The target is a polymerase beta nucleotidyltransferase domain-containing protein from the unclassified Parcubacteria group, possibly a single domain of it: MIKDEYIQQIKKVVEQVLGKKKVKVFLFGSATRQERFHDCGLGLVGKVSKPDVRRLQSIFEESVLPYKVDVVDFNQVSAVFKQNVFKQPIIWIKR

The starting binder is a nanobody, numbered sequentially along its chain: QVQLVESGGGLVQAGGSLRLSCAASGSTFSLYSMGWYRQAPGKQRDFLAVILTNGFTDYADSVKGRFTISRDNAKNTAYLQMNSLKVEDTAVYYCAAANEVNPGRRYWGQGTQVTVSS

This is the structural model for those sequences.
């Protein structure tokens, strides 16, 4: 399970980039279920722009966080992928 | 905008200890999370430890229990105390800084060589 201190760091980044935008943001993937450092999915829904996805990805690549954060535009993924993600626990970052 | 300078590296026998320092300048240190990384020749830069502005620490499994990250905001310095050193700890050690308040690019020091001999 991703530690709360890392969730707070991710929230800070999301607020800086997307705080005024109509985009909902959640954490998904193995980081919501495992204790070890792993890939962490950051899902974006709503009025998602490509520049914002690139900005978020760049910030996380340049952070001191031990997680590899993958930023995913859920408007661009398959319905099967969405179903599989939402069958598992998620953590809402921005509503 | 943040300048980081590592020091304290050197040659040490296996089982020994070193304390690395990372002196920061050019910005408000207390706003920055600090990390330590290392890179052996031809390998990727590996995460070792992080200390957040609120004092939270975390470690890679390979160094947990042997290495301790700390910070002194009054001295604008982060530290890595390295105990029970092994030959496989031989690498260039880098500190990194990232602004927690205004996230952006990560800043790196120039690195300090640590060589552990058997």
């Amino acid at each position: 399970m991703i530690k709360d201190e890392y969730i707070q760091q991710i929230k800070k980044v999301v607020e800086q980039v997307l705080g005024k935008k109509k985009v909902k943001v959640f954490l998904f993937g193995s980081a919501t279920r495992q204790e070890r450092f792993h890939d962490c999915g950051l899902g974006l829904v709503g009025k998602v722009s490509k520049p914002d996805v690139r900005r978020l990805q760049s910030i996380f690549e340049e952070s001191v966080l031990p997680y590899k954060v993958d930023v995913v535009d859920f408007n661009q993924v398959s319905a099967v992928f969405k179903q599989n993600v939402f069958k598992q626990p998620i953590i809402w970052i921005k509503r | 905008q943040v300048q980081l300078v590592e020091s304290g590296g050197g040659l040490v026998q296996a089982g020994g200890s070193l304390r690395l320092s990372c002196a920061a300048s050019g910005s408000t240190f207390s706003l920055y999370s600090m990390g330590w990384y290392r890179q052996a020749p031809g390998k990727q830069r590996d995460f070792l430890a992080v200390i957040l502005t609120n004092g939270f620490t975390d470690y890679a499994d390979s160094v947990k229990g042997r290495f301790t990250i700390s910070r002194d905001n009054a001295k604008n310095t982060a530290y890595l105390q390295m105990n029970s050193l092994k030959v496989e700890d031989t690498a260039v050690y880098y500190c990194a800084a990232a602004n927690e308040v205004n996230p952006g690019r990560r800043y790196w020091g120039q690195g300090t060589q640590v060589t552990v001999s058997s």

The site spans a helical stretch of the target from Glu5 to Gln16, another around Ile59 and Glu62, and loop residues including Lys3, Arg36 and Ser63 to Pro66. No binding measurements are used here; every structure and outcome is a prediction. All edits are to the binder, and each mutant is made from and compared with the best design so far, the incumbent.

The first mutant changes Ala98 to Arg in CDR3, and it ranks lower. Alanine rests against target Val64. Arginine instead lies along target Ile59, Glu62 and Ser63 and hydrogen-bonds to the Ile59 backbone, while binder Arg106 loses its backbone-to-backbone hydrogen bond with target Glu62. The longer reach apparently does not repay the contacts given up.

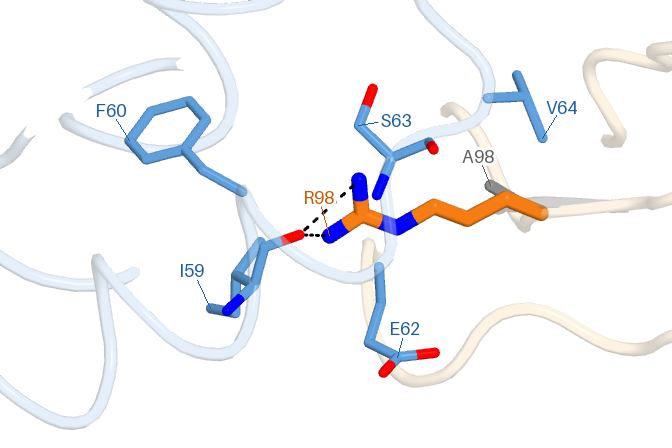
Ala98 to Arg near target Ile59, Glu62, Ser63 and Val64, with the old side chain gray, the new one orange and target residues blue. Only one of the repeated predictions is pictured each time, with dashes for its possible hydrogen bonds; some don't hold up in repeat predictions, and the text doesn't count them.

With Val50 to Tyr in CDR2, predicted affinity decreases sharply. Valine makes a compact nonpolar contact with target Val64, whereas the mutant cannot be placed reliably on the target. A phenol ring may be too large for this spot.

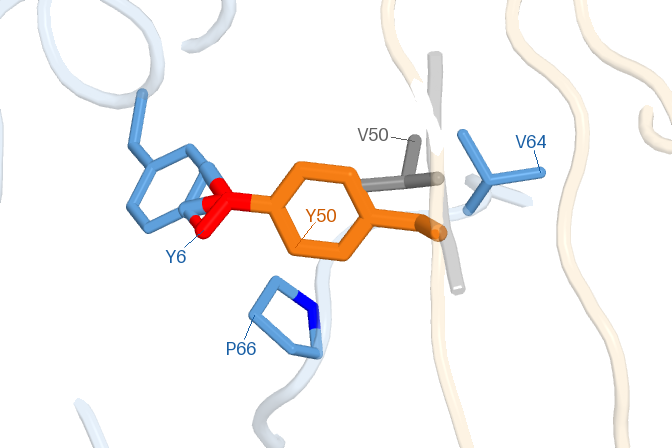
Val50 to Tyr near target Tyr6, Val64 and Pro66.

Gly35 to Trp in CDR1 makes the modelled interaction much weaker. Glycine only grazes target Val64, and no dependable binding mode emerges with tryptophan. The slight contact probably does not mean there is room for an indole.

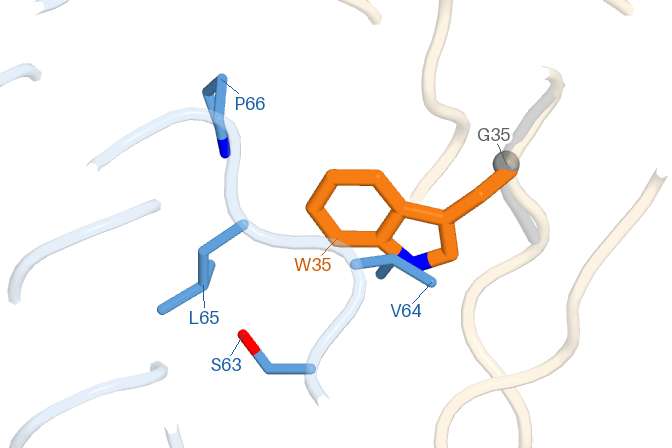
Gly35 to Trp, overlaid on the earlier pose, near target Ser63 to Pro66.

Combining Phe56 to Glu in CDR2 with Ala96 to Leu and Pro103 to Ile in CDR3 gives a mutant that ranks far lower. In the incumbent, Phe56 lies against target Lys3, Glu5 and Tyr6, Ala96 brushes target Val64, and Pro103 meets target Val13 and Gln16. Replacing a ring with a negative charge beside Glu5 could be costly, but the mutant's placement is uncertain and the edits cannot be separated.

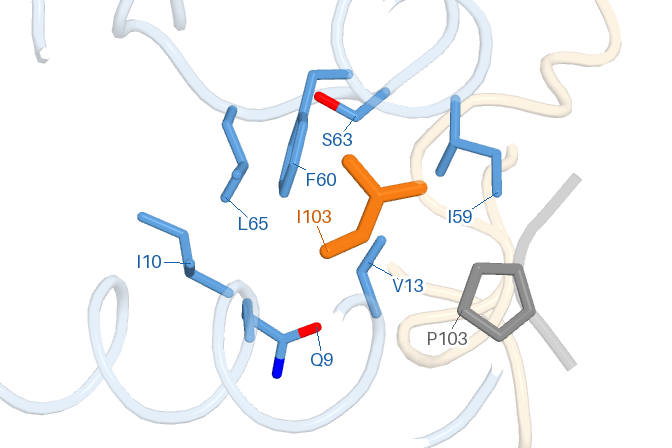
Pro103 to Ile, overlaid on the earlier pose, near target Gln9, Val13 and Ile59.

Predicted affinity decreases with Pro103 to Leu alone. Leucine keeps proline's contacts with target Val13 and Gln16, reaches target Lys12, and adds a backbone hydrogen bond to Gln16. These contacts do not explain the decline.

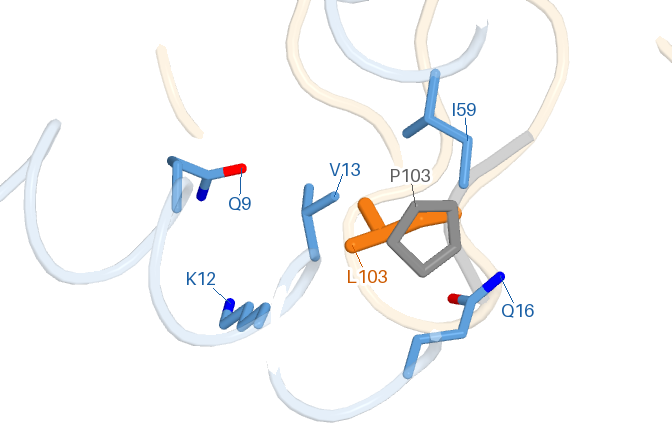
Pro103 to Leu near target Lys12, Val13 and Gln16.

When Phe56 to Ala joins the CDR3 edits Gly104 to Glu and Arg105 to Asp, the modelled interaction gets far weaker. Gly104 skims target Ile59 and Glu62, and Arg105 skims Glu62. The mutant has no reliable placement; acids beside Glu62 and the removal of the Phe56 ring are both plausible causes.

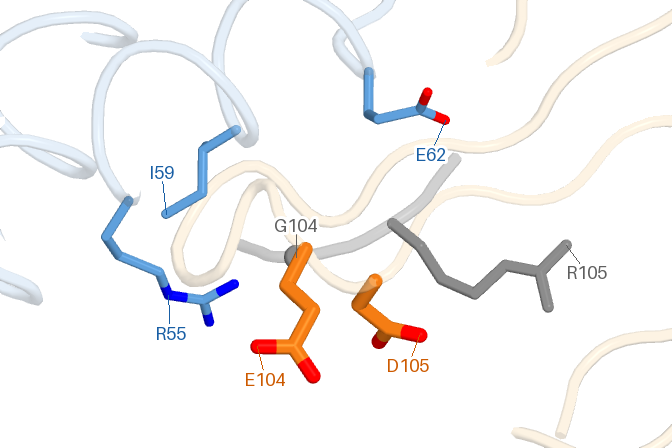
Gly104 to Glu and Arg105 to Asp, overlaid on the earlier pose, near target Arg55, Ile59 and Glu62.

Ser33 to His and Gly35 to Asp in CDR1, together with Phe56 to Asn, rank much lower. Ser33 has only marginal contact with target Gln9 and Val64, and Gly35 with Val64. The edits put larger polar groups near that nonpolar residue and remove the ring beside target Tyr6. With no trustworthy model of the complex, either explanation remains open.

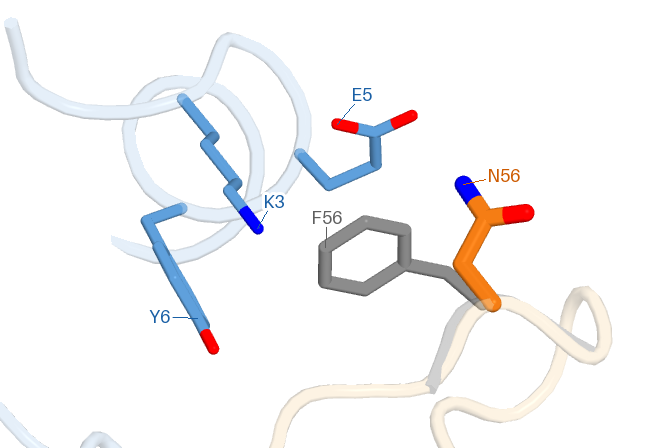
Phe56 to Asn, overlaid on the earlier pose, near target Lys3, Glu5 and Tyr6.

With Ala98 to Val, predicted affinity increases, and this mutant becomes the incumbent. Valine keeps alanine's contact with target Val64 and extends it to Ser63. Elsewhere, binder Val50 picks up target Tyr6, and binder Pro103 trades target Val13 for Ile59. Set beside the arginine result, this suggests that position 98 suits a modest nonpolar enlargement that stays on Val64.

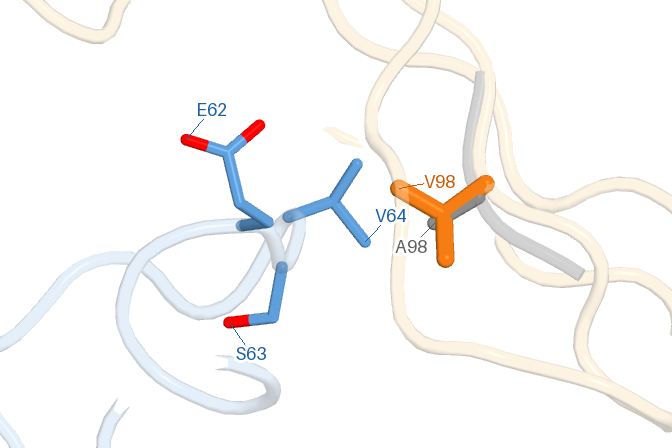
Ala98 to Val near target Glu62, Ser63 and Val64.

Leu52 to Phe in CDR2 makes the modelled interaction stronger and is carried forward with Val98. In the Val98 design, leucine only brushes target Glu5, Gln9 and Val64. Phenylalanine sits against target Glu5, Tyr6 and Gln9, although binder Val50 loses its Tyr6 contact. The broad ring seems to cover a helix face that leucine hardly reaches.

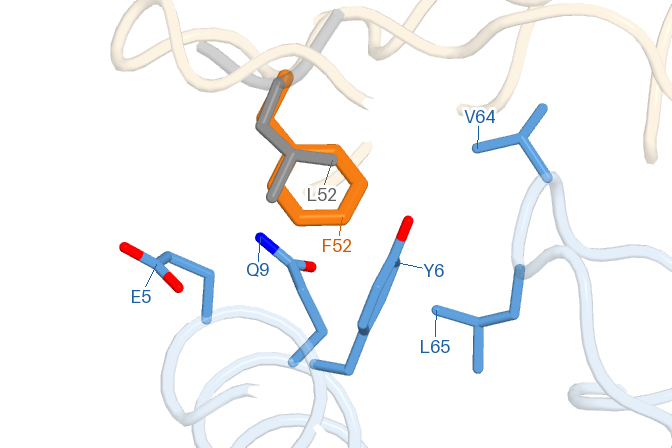
Leu52 to Phe near target Glu5, Tyr6, Gln9 and Val64.

The next mutant combines Phe56 to Leu with Asn102 to Gln and Arg105 to Pro in CDR3, and it ranks far lower. Asn102 and Arg105 only graze target Gln16 and Glu62, respectively, and the mutant finds no convincing position. Leucine may not replace the flat Phe56 ring against target Tyr6, or proline may distort CDR3.

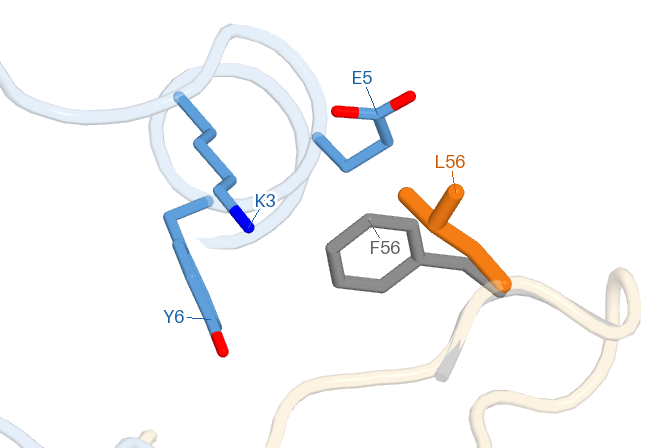
Phe56 to Leu, overlaid on the earlier pose, near target Lys3, Glu5 and Tyr6.

For Ser33 to Gly, Asp58 to Glu and Ala96 to Leu together, predicted affinity decreases steeply. Asp58, in CDR2, forms a salt bridge with target Lys3 and both hydrogen-bonds to and rests on target Tyr6. Glutamate keeps the charge but may overshoot that geometry, while Leu96 could crowd target Val64. The mutant's binding mode is too uncertain to tell.

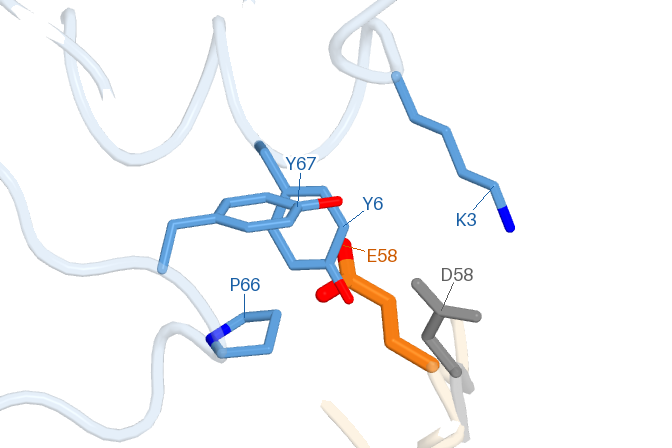
Asp58 to Glu, overlaid on the earlier pose, near target Lys3, Tyr6 and Pro66.

Ser33 to Gly, this time with Val101 to Ser and Pro103 to Gln in CDR3, ranks higher, and all three edits enter the incumbent. Position 33 loses its faint contact with target Val64, and position 101 still only brushes target Gln16. Where proline lay against target Gln16 and Ile59, glutamine hydrogen-bonds to target Gln9, rests on Val13 and makes a backbone hydrogen bond to Gln16. Binder Asn102 also gains a hydrogen bond to Gln16.

Leu103 reached Val13 and Gln16 too, without benefit, so an amide able to pair with Gln9 is an attractive explanation. However, no mutant isolates it.

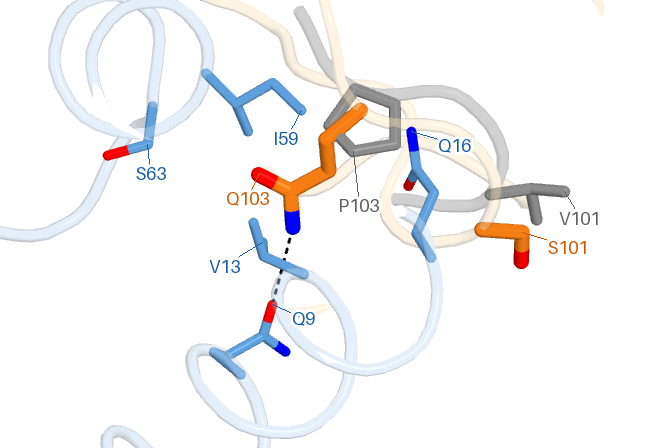
Pro103 to Gln and Val101 to Ser near target Gln9, Val13 and Gln16.

Val50 to Tyr, made on this new incumbent, leaves the modelled interaction much weaker. Valine's contact with target Val64 again gives way to an uncertain placement. The same result in two backgrounds supports the idea that space here is tight.

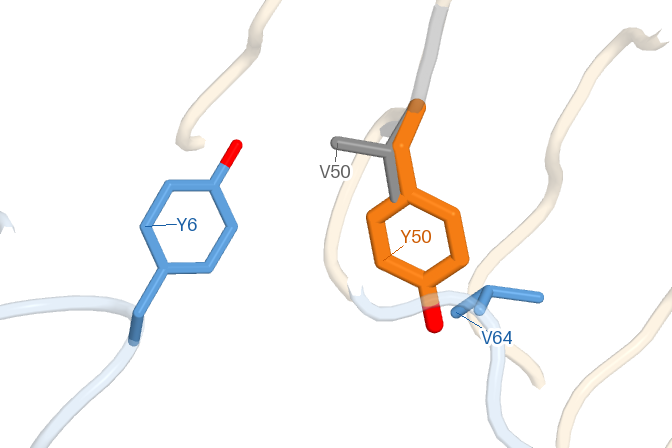
Val50 to Tyr, overlaid on the earlier pose, near target Tyr6 and Val64.

Predicted affinity decreases greatly with Ser101 to Arg. Serine hardly touches target Gln16, yet the mutant has no dependable binding mode. The contacts offer no explanation, though an effect on the shape of CDR3 is possible.

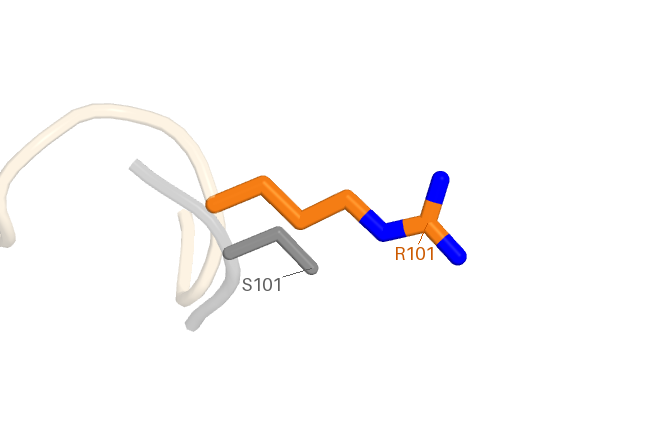
Ser101 to Arg, overlaid on the earlier pose, with no target residue close enough to be drawn.

Phe52 to Ser ranks far lower. The ring covers target Glu5, Tyr6 and Gln9, and with serine the binder is no longer placed reliably. The order of phenylalanine, then leucine, then serine is consistent with a need for broad nonpolar surface here.

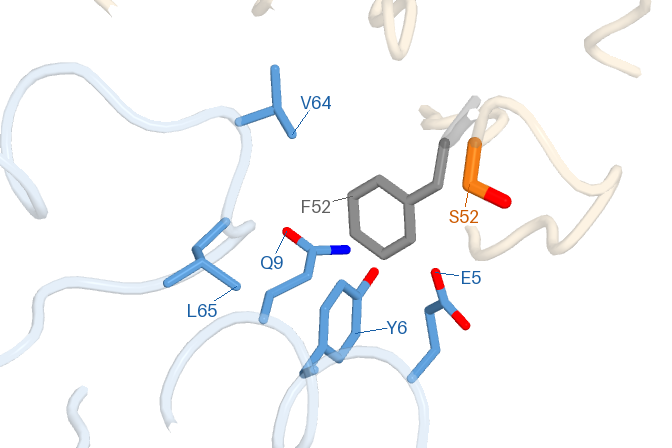
Phe52 to Ser near target Glu5, Tyr6 and Gln9.

With Phe56 to Ile, Asp58 to Gln and Arg105 to Lys, the modelled interaction gets far weaker. The edits remove the ring beside target Tyr6 and the charge that pairs with target Lys3, while position 105, barely in reach of target Glu62, stays positive. The CDR2 edits are the likelier cause, but no reliable model of the mutant confirms this.

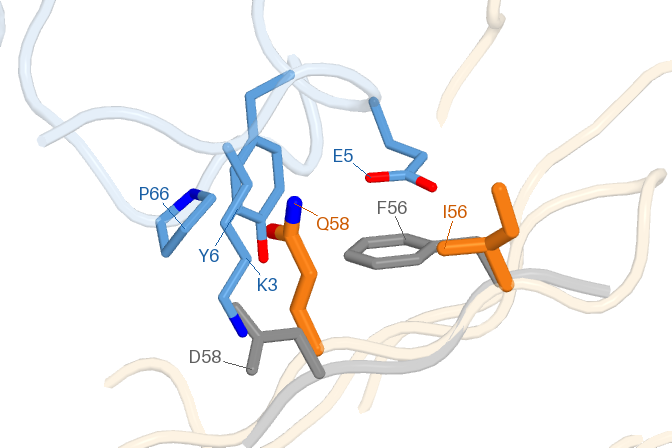
Asp58 to Gln and Phe56 to Ile, overlaid on the earlier pose, near target Lys3, Glu5, Tyr6 and Pro66.

The best design overall carries Ser33 to Gly, Leu52 to Phe, Ala98 to Val, Val101 to Ser and Pro103 to Gln. It ranks far higher than the start, and its interface is predicted with moderate confidence.

Its sequence is: QVQLVESGGGLVQAGGSLRLSCAASGSTFSLYGMGWYRQAPGKQRDFLAVIFTNGFTDYADSVKGRFTISRDNAKNTAYLQMNSLKVEDTAVYYCAAVNESNQGRRYWGQGTQVTVSS

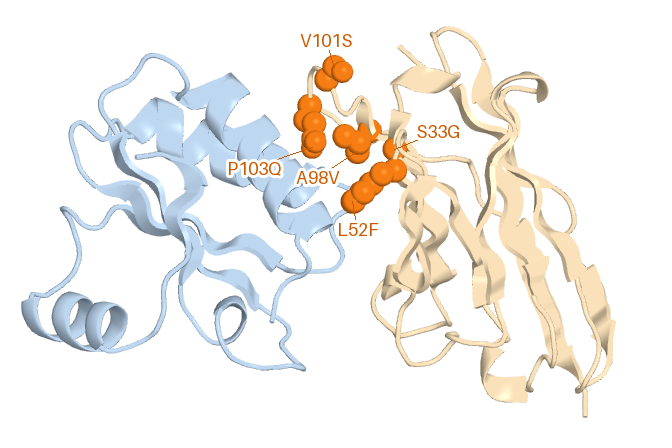
The whole final complex, with the target pale blue, the binder pale orange and side chains that differ from the start as orange spheres.

Against this target, the predictions favor aromatic cover around target Glu5 and Tyr6, from binder Phe52 and Phe56, and compact nonpolar side chains on target Val64, from binder Val50 and Val98. Polar contacts flank these patches. Binder Asp58 pairs with target Lys3 and Tyr6, and binder Glu100 with target Gln9 and Lys12, while the amides Asn102 and Gln103 engage target Gln16 and Gln9, respectively. Binder Arg106 holds the target backbone from Glu61 to Ser63, and in the framework Phe47 rests on target Pro66 and Asp61 pairs with target Arg36. Positions 47, 61, 100 and 106 are never edited, so their importance is inferred from contacts alone.

The predictions disfavor tryptophan at 35, tyrosine at 50, serine at 52, arginine at 98 or 101, and leucine at 103. Every mutant that replaces Phe56 or Asp58, or puts leucine at 96, also ranks far lower, though always with other edits present. The modelled preference is for filling loose contacts with modestly larger side chains while keeping bulk away from target Val64.